The target is an FHA domain-containing protein from Comamonadaceae.

Target sequence: MPKMIISLDGAVLKEVQLTKDRTSLGRRPYNDIVIDNMAVSGEHAVLKISGAEGHIEDLNSTNGTYVNGKSVKKQLLHHGDTVEIGKYKIQYVDEANAGESAINGAIKVMSGPAAGREMALVKPVTTIGKAGVGVASITRTFTGFVVTHVEGDRPPTLNGMAVGAEPVALNHGDLIELAGTQMQFVQQ

Starting binder sequence: DIIIRQLDKKKFKKLYKNISIEKAKEIAGKKIYPNLPAFFIKKDGYYYLFEIDKKGKITVYKSKLPN

Co-folded model of the target and the binder:
């Protein structure tokens, strides 16, 4: 269930669950999300949910509707997008589709000083390691992700098995170890 | 300290554009994986990024550093 988190000047004012296929935003009290401010049009914008997708549509407002700093008329929203109406910031939160908007895979560092850090694999190739010591690469493919050994005397391991130059497919939950650091591949 | 970096090809020098798989194999000096949209190797002290388009044509980038 997606929700919107409404804030002003950094202070969260309320959270609204988006339970309807059409949620209106505006100054007038008959809106589903009422923003009682003179900078907001009486009927300012509407959020439409269709299946797994949410769209924000500006209803020809006086001051406009912005998504991530850009003026829009109609815009598909992804998890984490910020809608701006007047001085209000409205974050679109859709945790069920968080991976769909940004990435299908990520690397979580499980050990060492960087433990707990996570990086989304959004570009075609990502390197892991330290030059001159050991380097692995992860390549986004049409069907998922593969890992290869690029450099160093100590290859990465995947679930305890050494990885060579031949690409090896990654599955959700797989453990990669390189140069004493354990990492987990996650896919949603 | 493990470093995780997404490759930025703007930091690589473009060596060849729209070359064949056979030419790319000669440059790499080893097996080429044409089903991948990209692959990354180290050879002779340099790093090479191979990008494969939908027509099987390959662009090759070269750098001294991985990114």
């Amino acid at each position: 269930m997606p929700k919107m988190i409404i804030s002003l000047d950094g202070a969260v004012l309320k959270e609204v669950q988006l339970t309807k296929d059409r949620t209106s935003l505006g100054r007038r009290p008959y809106n589903d999300i009422v923003i009682d401010n003179m900078a907001v049009s009486g009927e300012h914008a509407v959020l439409k949910i269709s299946g797994a997708e949410g769209h924000i549509e500006d209803l020809n407002s006086t001051n406009g509707t912005y998504v991530n700093g850009k003026s829009v008329k109609k815009q598909l929203l992804h998890h984490g997008d910020t809608v701006e109406i007047g001085k209000y910031k409205i974050q679109y939160v859709d945790e069920a589709n968080a991976g769909e908007s940004a990435i299908n895979g990520a690397i979580k560092v499980m050990s060492g000083p960087a433990a707990g850090r996570e990086m989304a694999l959004v570009k075609p190739v990502t390197t892991i390691g330290k030059a001159g010591v050991g380097v692995a690469s992860i390549t986004r493919t049409f069907t998922g992700f593969v890992v290869t050994h690029v450099e160093g005397d100590r290859p990465p391991t995947l679930n305890g098995m050494a990885v060579g130059a031949e690409p090896v497919a990654l599955n959700h939950g797989d453990l990669i170890e390189l140069a004493g650091t354990q990492m987990q591949f996650v896919q949603q | 300290d493990i470093i995780i970096r997404q490759l930025d090809k703007k930091k690589f020098k473009k060596l060849y554009k729209n070359i064949s798989i056979e030419k790319a194999k000669e440059i790499a000096g080893k097996k080429i994986y044409p089903n991948l949209p990209a692959f990354f190797i180290k050879k002779d002290g340099y790093y090479y990024l191979f990008e494969i388009d939908k027509k099987g044509k390959i662009t090759v980038y070269k750098s001294k550093l991985p990114n």

All structures and effects on binding are computational predictions, not measurements.

## Step 1: I3F+N35Y

Tighter binding than the starting design is computed for I3F+N35Y. In the binder's first strand, I3 offers only a backbone hydrogen bond to target G129; F3 keeps it and also lies against target T127, I128, G129, K130 and V135. Binder loop residue N35 grazes target F142, whereas Y35 meets target K89 and forms a backbone-mediated hydrogen bond with Q91. Either ring may help by burying more surface. This design becomes the reference, on which further mutations are made.

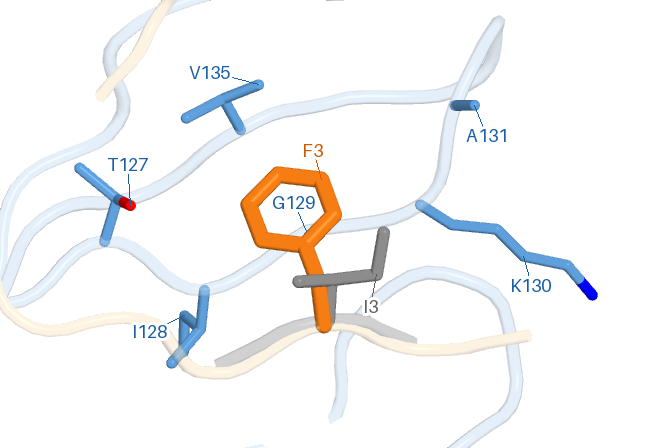
I3F with target T127 to A131 and V135, the old binder overlaid on the new pose (old side chain gray, new orange, target residues blue). Only one of the repeated predictions is pictured each time, with dashes for its possible hydrogen bonds; the discussion ignores those that don't recur across predictions.

## Step 2: F40W

With F40W installed, the binder is predicted to be far inferior. F40, in its third strand, rests against target T127, S137 and V150. W40 keeps V150 but trades the others for V125, and the larger indole is probably too bulky for this site. The reference is unchanged.

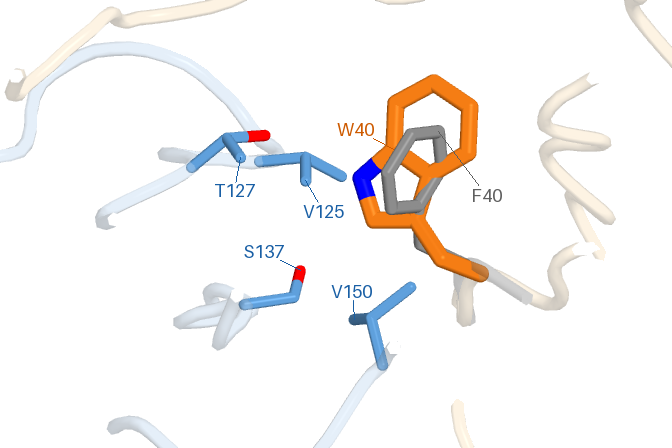
F40W with target V125, T127, S137 and V150.

## Step 3: Y33E

As for Y33E, the binder is expected to hold the target more loosely. Its loop residue Y33 lies along target A165, E166 and P167 and hydrogen-bonds to the A165 backbone. Glutamate gives this up and brings a negative charge near target E166, whose salt bridge with binder K31 also disappears. Lost packing and repulsion plausibly both contribute, and Y33 stays.

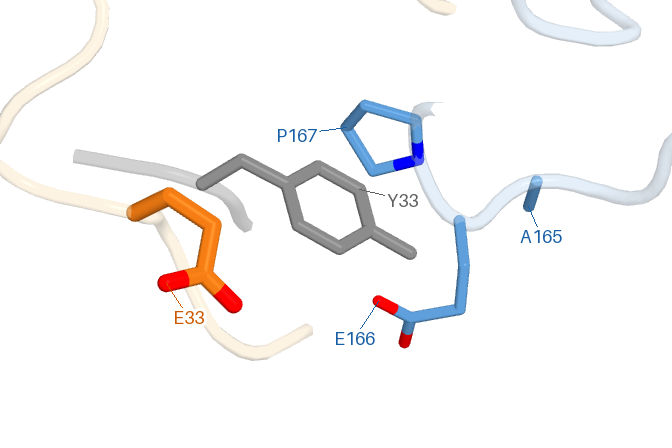
Y33E with target A165, E166 and P167.

## Step 4: Q6G+K10N

The calculation gives tighter binding for Q6G+K10N. Binder Q6, in the first strand, hydrogen-bonds to the backbone of target A120, V122 and K123, while G6 only skims the surface nearby. Binder position 10, in a loop, has no persistent target contact as either residue. The contacts do not explain the gain. Both mutations enter the reference.

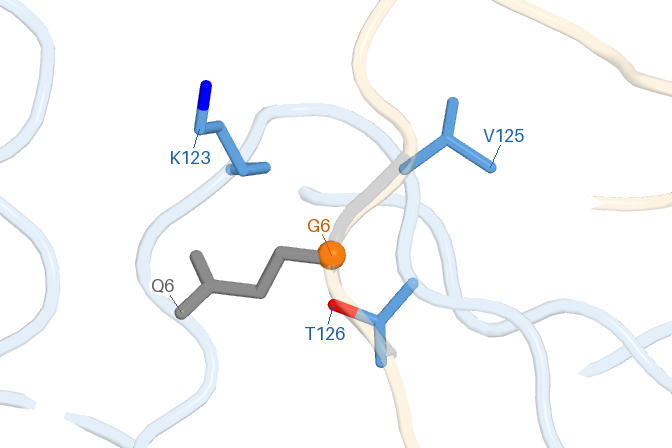
Q6G with target K123, V125 and T126, the old binder overlaid on the new pose.

## Step 5: I41L+Y47H

With I41L+Y47H in place, an inferior binder is predicted. Y47, in the binder's fourth strand, sits against target V150 and E151 and hydrogen-bonds to the latter; histidine preserves only the hydrogen bond. Binder I41 merely brushes V150, and L41 makes no lasting contact. Lost tyrosine packing is the likelier cause, though it is not isolated. Neither mutation is kept.

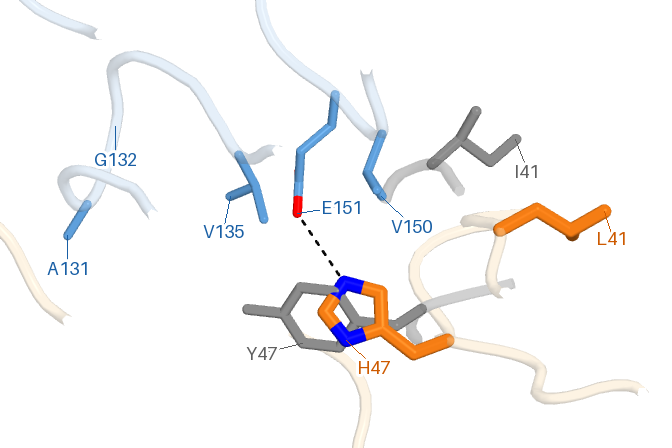
I41L+Y47H with target A131, G132, V135, V150 and E151.

## Step 6: D1N+A38V

In the case of D1N+A38V, modelled binding is about the same as the reference's. The binder's first residue only grazes target G129 and K130 in either form. In its third strand, V38 settles against target P124 and V125, where A38 makes little contact, but the added nonpolar surface brings no evident benefit. The reference stands.

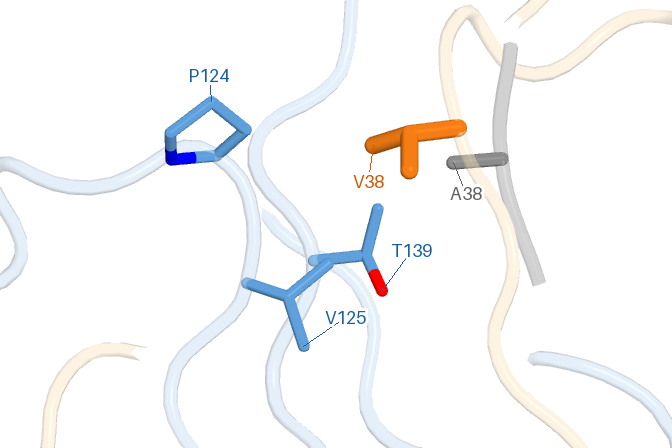
A38V with target P124, V125 and T139.

## Step 7: L7A+L49Q

Weaker binding is computed for L7A+L49Q. Binder loop residue 7 retains its packing and backbone hydrogen bond with target V125, and position 49, in the fourth strand, stays marginal to that residue. Contacts shift around binder Y33, Y35 and P37 without clearly explaining the loss; the leucines may instead support the binder's own fold. Both leucines remain.

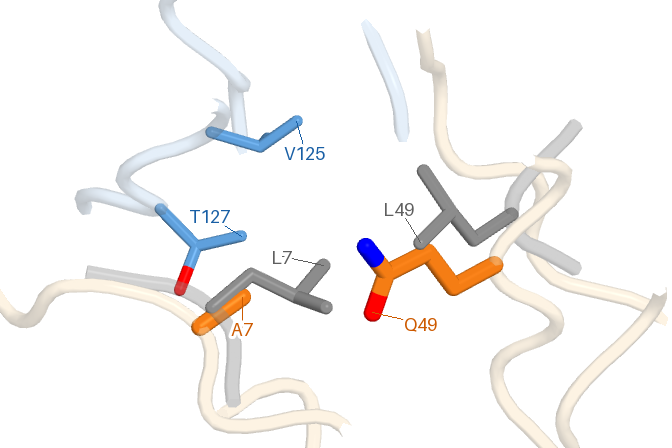
L7A+L49Q with target V125 and T127.

## Step 8: F3I+Y33D

With F3I+Y33D introduced, the binder is expected to be much poorer. Returning to isoleucine leaves binder position 3 with just its backbone bond to target G129. D33 disengages from the target's A165 to P167 loop, and binder L36 loses target V146 and P167. Stripping aromatic cover from separate patches probably accounts for the large drop, in unknown shares. The reference keeps F3 and Y33.

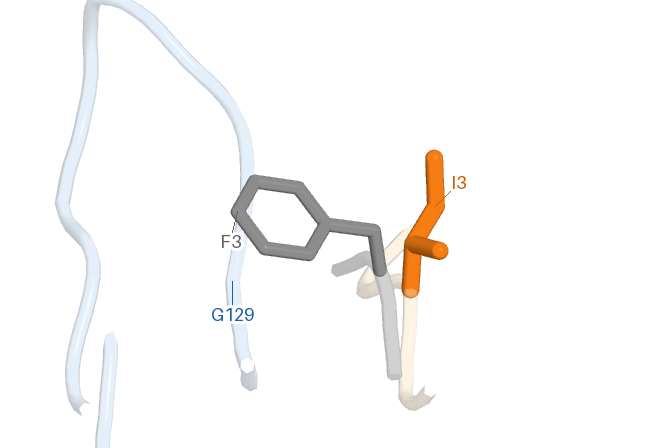
F3I with target G129, the old binder overlaid on the new pose.

## Step 9: F40L

As for F40L, the binder is predicted to grip the target more tightly. Leucine keeps the contact with target V150 and releases T127 and S137. Elsewhere, binder Y33 exchanges target E166 for T148, binder Y35 hydrogen-bonds to E166, and binder P37 reaches target T139. Tryptophan also loses T127 and S137, so size fits the series better: a smaller side chain may let the nearby binder loop settle. L40 joins the reference.

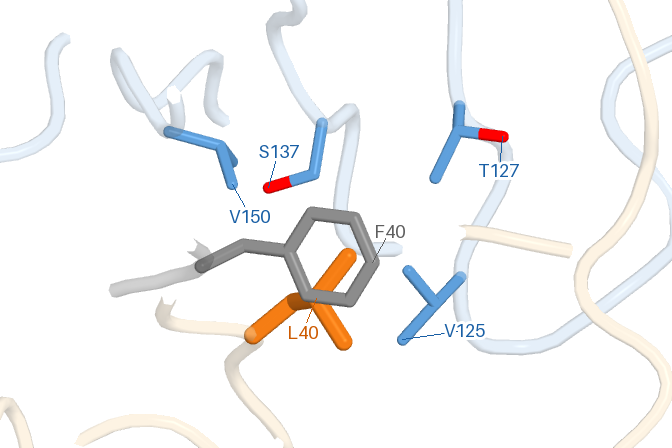
F40L with target V125, T127, S137 and V150.

## Step 10: I2Y+K31E

Essentially unaltered binding is computed for I2Y+K31E. Near the binder's N terminus, Y2 keeps the isoleucine's contacts with target G129 and T181, swaps M183 for A179, and hydrogen-bonds to the L178 backbone. Binder loop residue 31 loses its salt bridge to target E166 and instead touches target G10. Either the changes offset each other or neither matters much. The pair is not adopted.

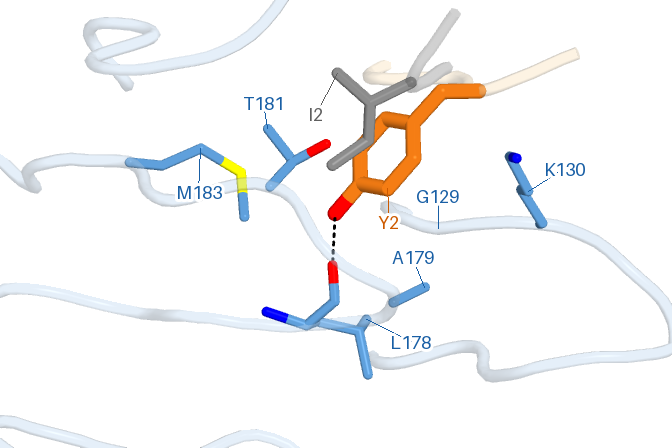
I2Y with target G129, K130, L178, A179, T181 and M183.

## Step 11: L36I+K42E

Carrying L36I+K42E, the binder is modelled as inferior. Its loop residue 36 keeps target P167 but moves from V146 to T139, while binder Y33 loses target T148 and the bond to A165. In the binder's third strand, K42E replaces a salt bridge to target E151 with a close pair of negative charges. Repulsion is a plausible cause, as is the rearranged loop. The reference is retained.

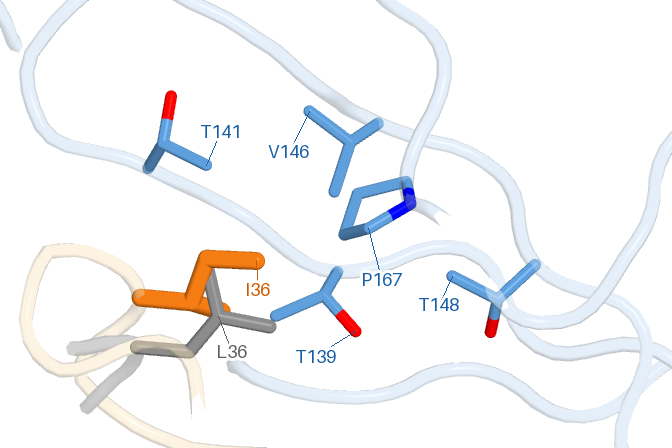
L36I with target T139, T141, V146, T148 and P167.

## Step 12: Y33L+L36E

Much weaker binding is calculated for Y33L+L36E. Binder L33 retains target P167 but not the tyrosine's hold on T148 and A165. Binder E36 leaves target V146 and scarcely reaches P167, a nonpolar patch that probably suits a carboxylate poorly. The whole binder shifts, and its K31 and Y35 lose their links to target E166. Both mutations are discarded.

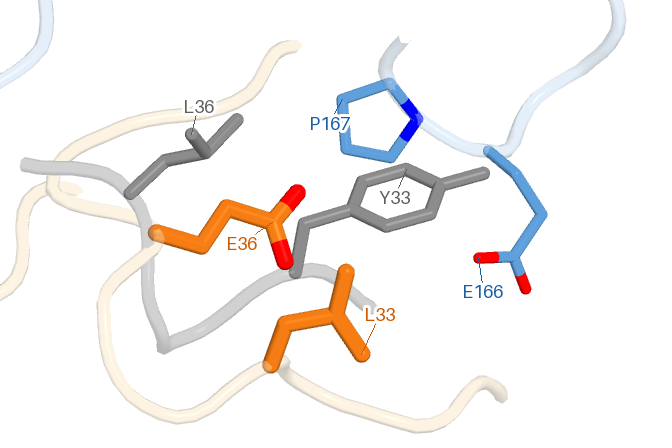
Y33L+L36E with target E166 and P167, the old binder overlaid on the new pose.

## Step 13: L7E+L36Y

With L7E+L36Y installed, a far inferior binder is predicted. Binder E7 preserves the leucine's interactions with target V125 and adds packing and a hydrogen bond at T127. Binder Y36 abandons target V146 and P167 for F142, and binder Y33 again loses T148 and its bond to A165. The tyrosine may be too large for the site of L36, although losing L7 could also be costly. The reference stays as it is.

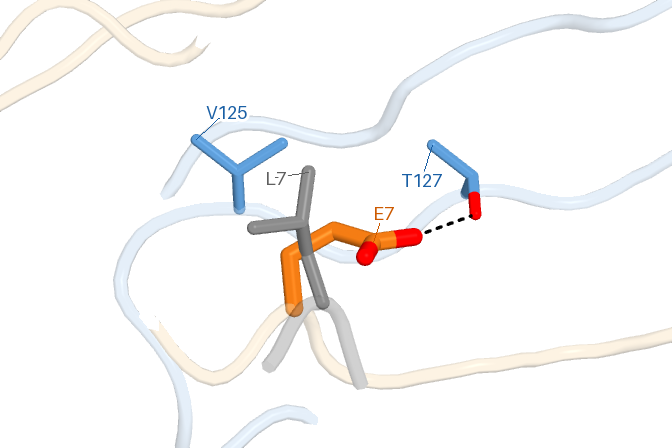
L7E with target V125 and T127.

## Step 14: Y47E

In the case of Y47E, the binder is expected to attach more loosely. Its Y47 covers target V150 and hydrogen-bonds to E151, whereas glutamate makes no stable contact, and binder L40 also loses V150. Together with the histidine variant, this suggests that the tyrosine's packing matters, and an acid may additionally be repelled by target E151. Y47 is kept.

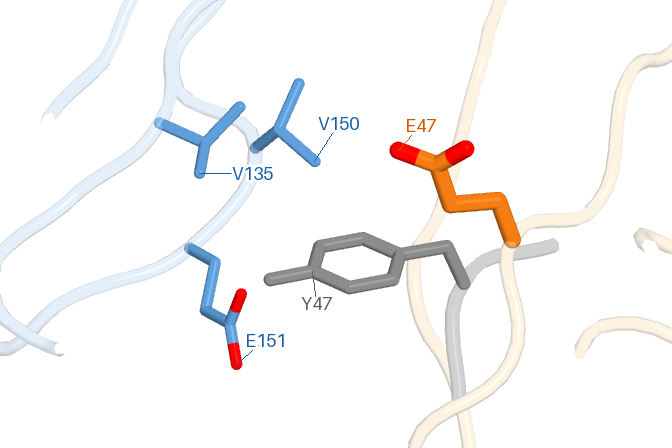
Y47E with target V135, V150 and E151.

## Step 15: R5G+Y33F

Binding is computed to be about unchanged for R5G+Y33F. In the binder's first strand, G5 maintains the backbone pairing with target T127, though a further hydrogen bond to it is lost. Binder F33 cannot bond to the backbone of target A165, yet still covers T148, A165 and P167 and adds E166. The ring therefore seems more important than its hydroxyl. Neither mutation is carried forward.

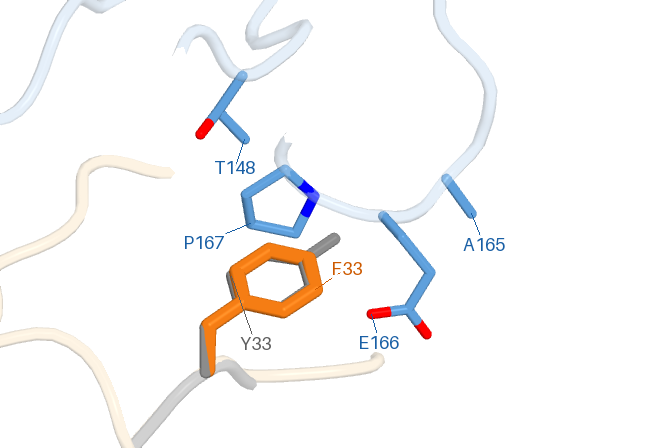
Y33F with target T148, A165, E166 and P167.

## Resulting design and target preferences

The best design is the reference from step 9, I3F+Q6G+K10N+N35Y+F40L. It is predicted to bind far better than the starting design, with a confidently modelled interface.

Final binder sequence: DIFIRGLDKNKFKKLYKNISIEKAKEIAGKKIYPYLPAFLIKKDGYYYLFEIDKKGKITVYKSKLPN

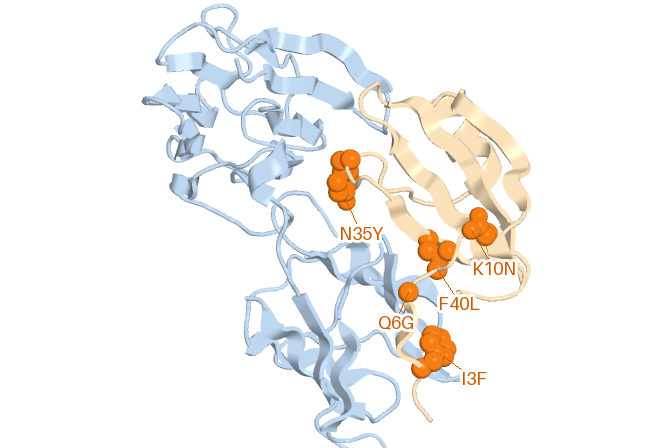
The final complex, with the target pale blue, the binder pale orange and side chains that differ from the start as orange spheres.

The predictions favor a binder whose backbone at positions 3, 5 and 7 pairs with the target strand at G129, T127 and V125. Hydrophobic side chains accompany this pairing: binder I2 and I4 by target M183, L7 on target V125, and an aromatic F3 reaching target V135. Binder F3 and Y35 are favored as a pair, as are G6 and N10, so their separate contributions are unknown.

Around target V146, T148 and P167, the models prefer an aromatic ring at binder position 33 and leucine at 36, although every replacement of L36 comes with another mutation. At target V150 and E151, they prefer leucine over larger rings at binder position 40, tyrosine at 47, and probably lysine at 42. Binder K31 and Y35 engage target E166, though the K31 salt bridge may be dispensable.

The predictions argue against tryptophan at binder position 40 and against acids at 33 and 47, near target E166 and E151. Less certainly, they also disfavor acids at binder positions 36 and 42 and replacing the leucines at 7 and 49.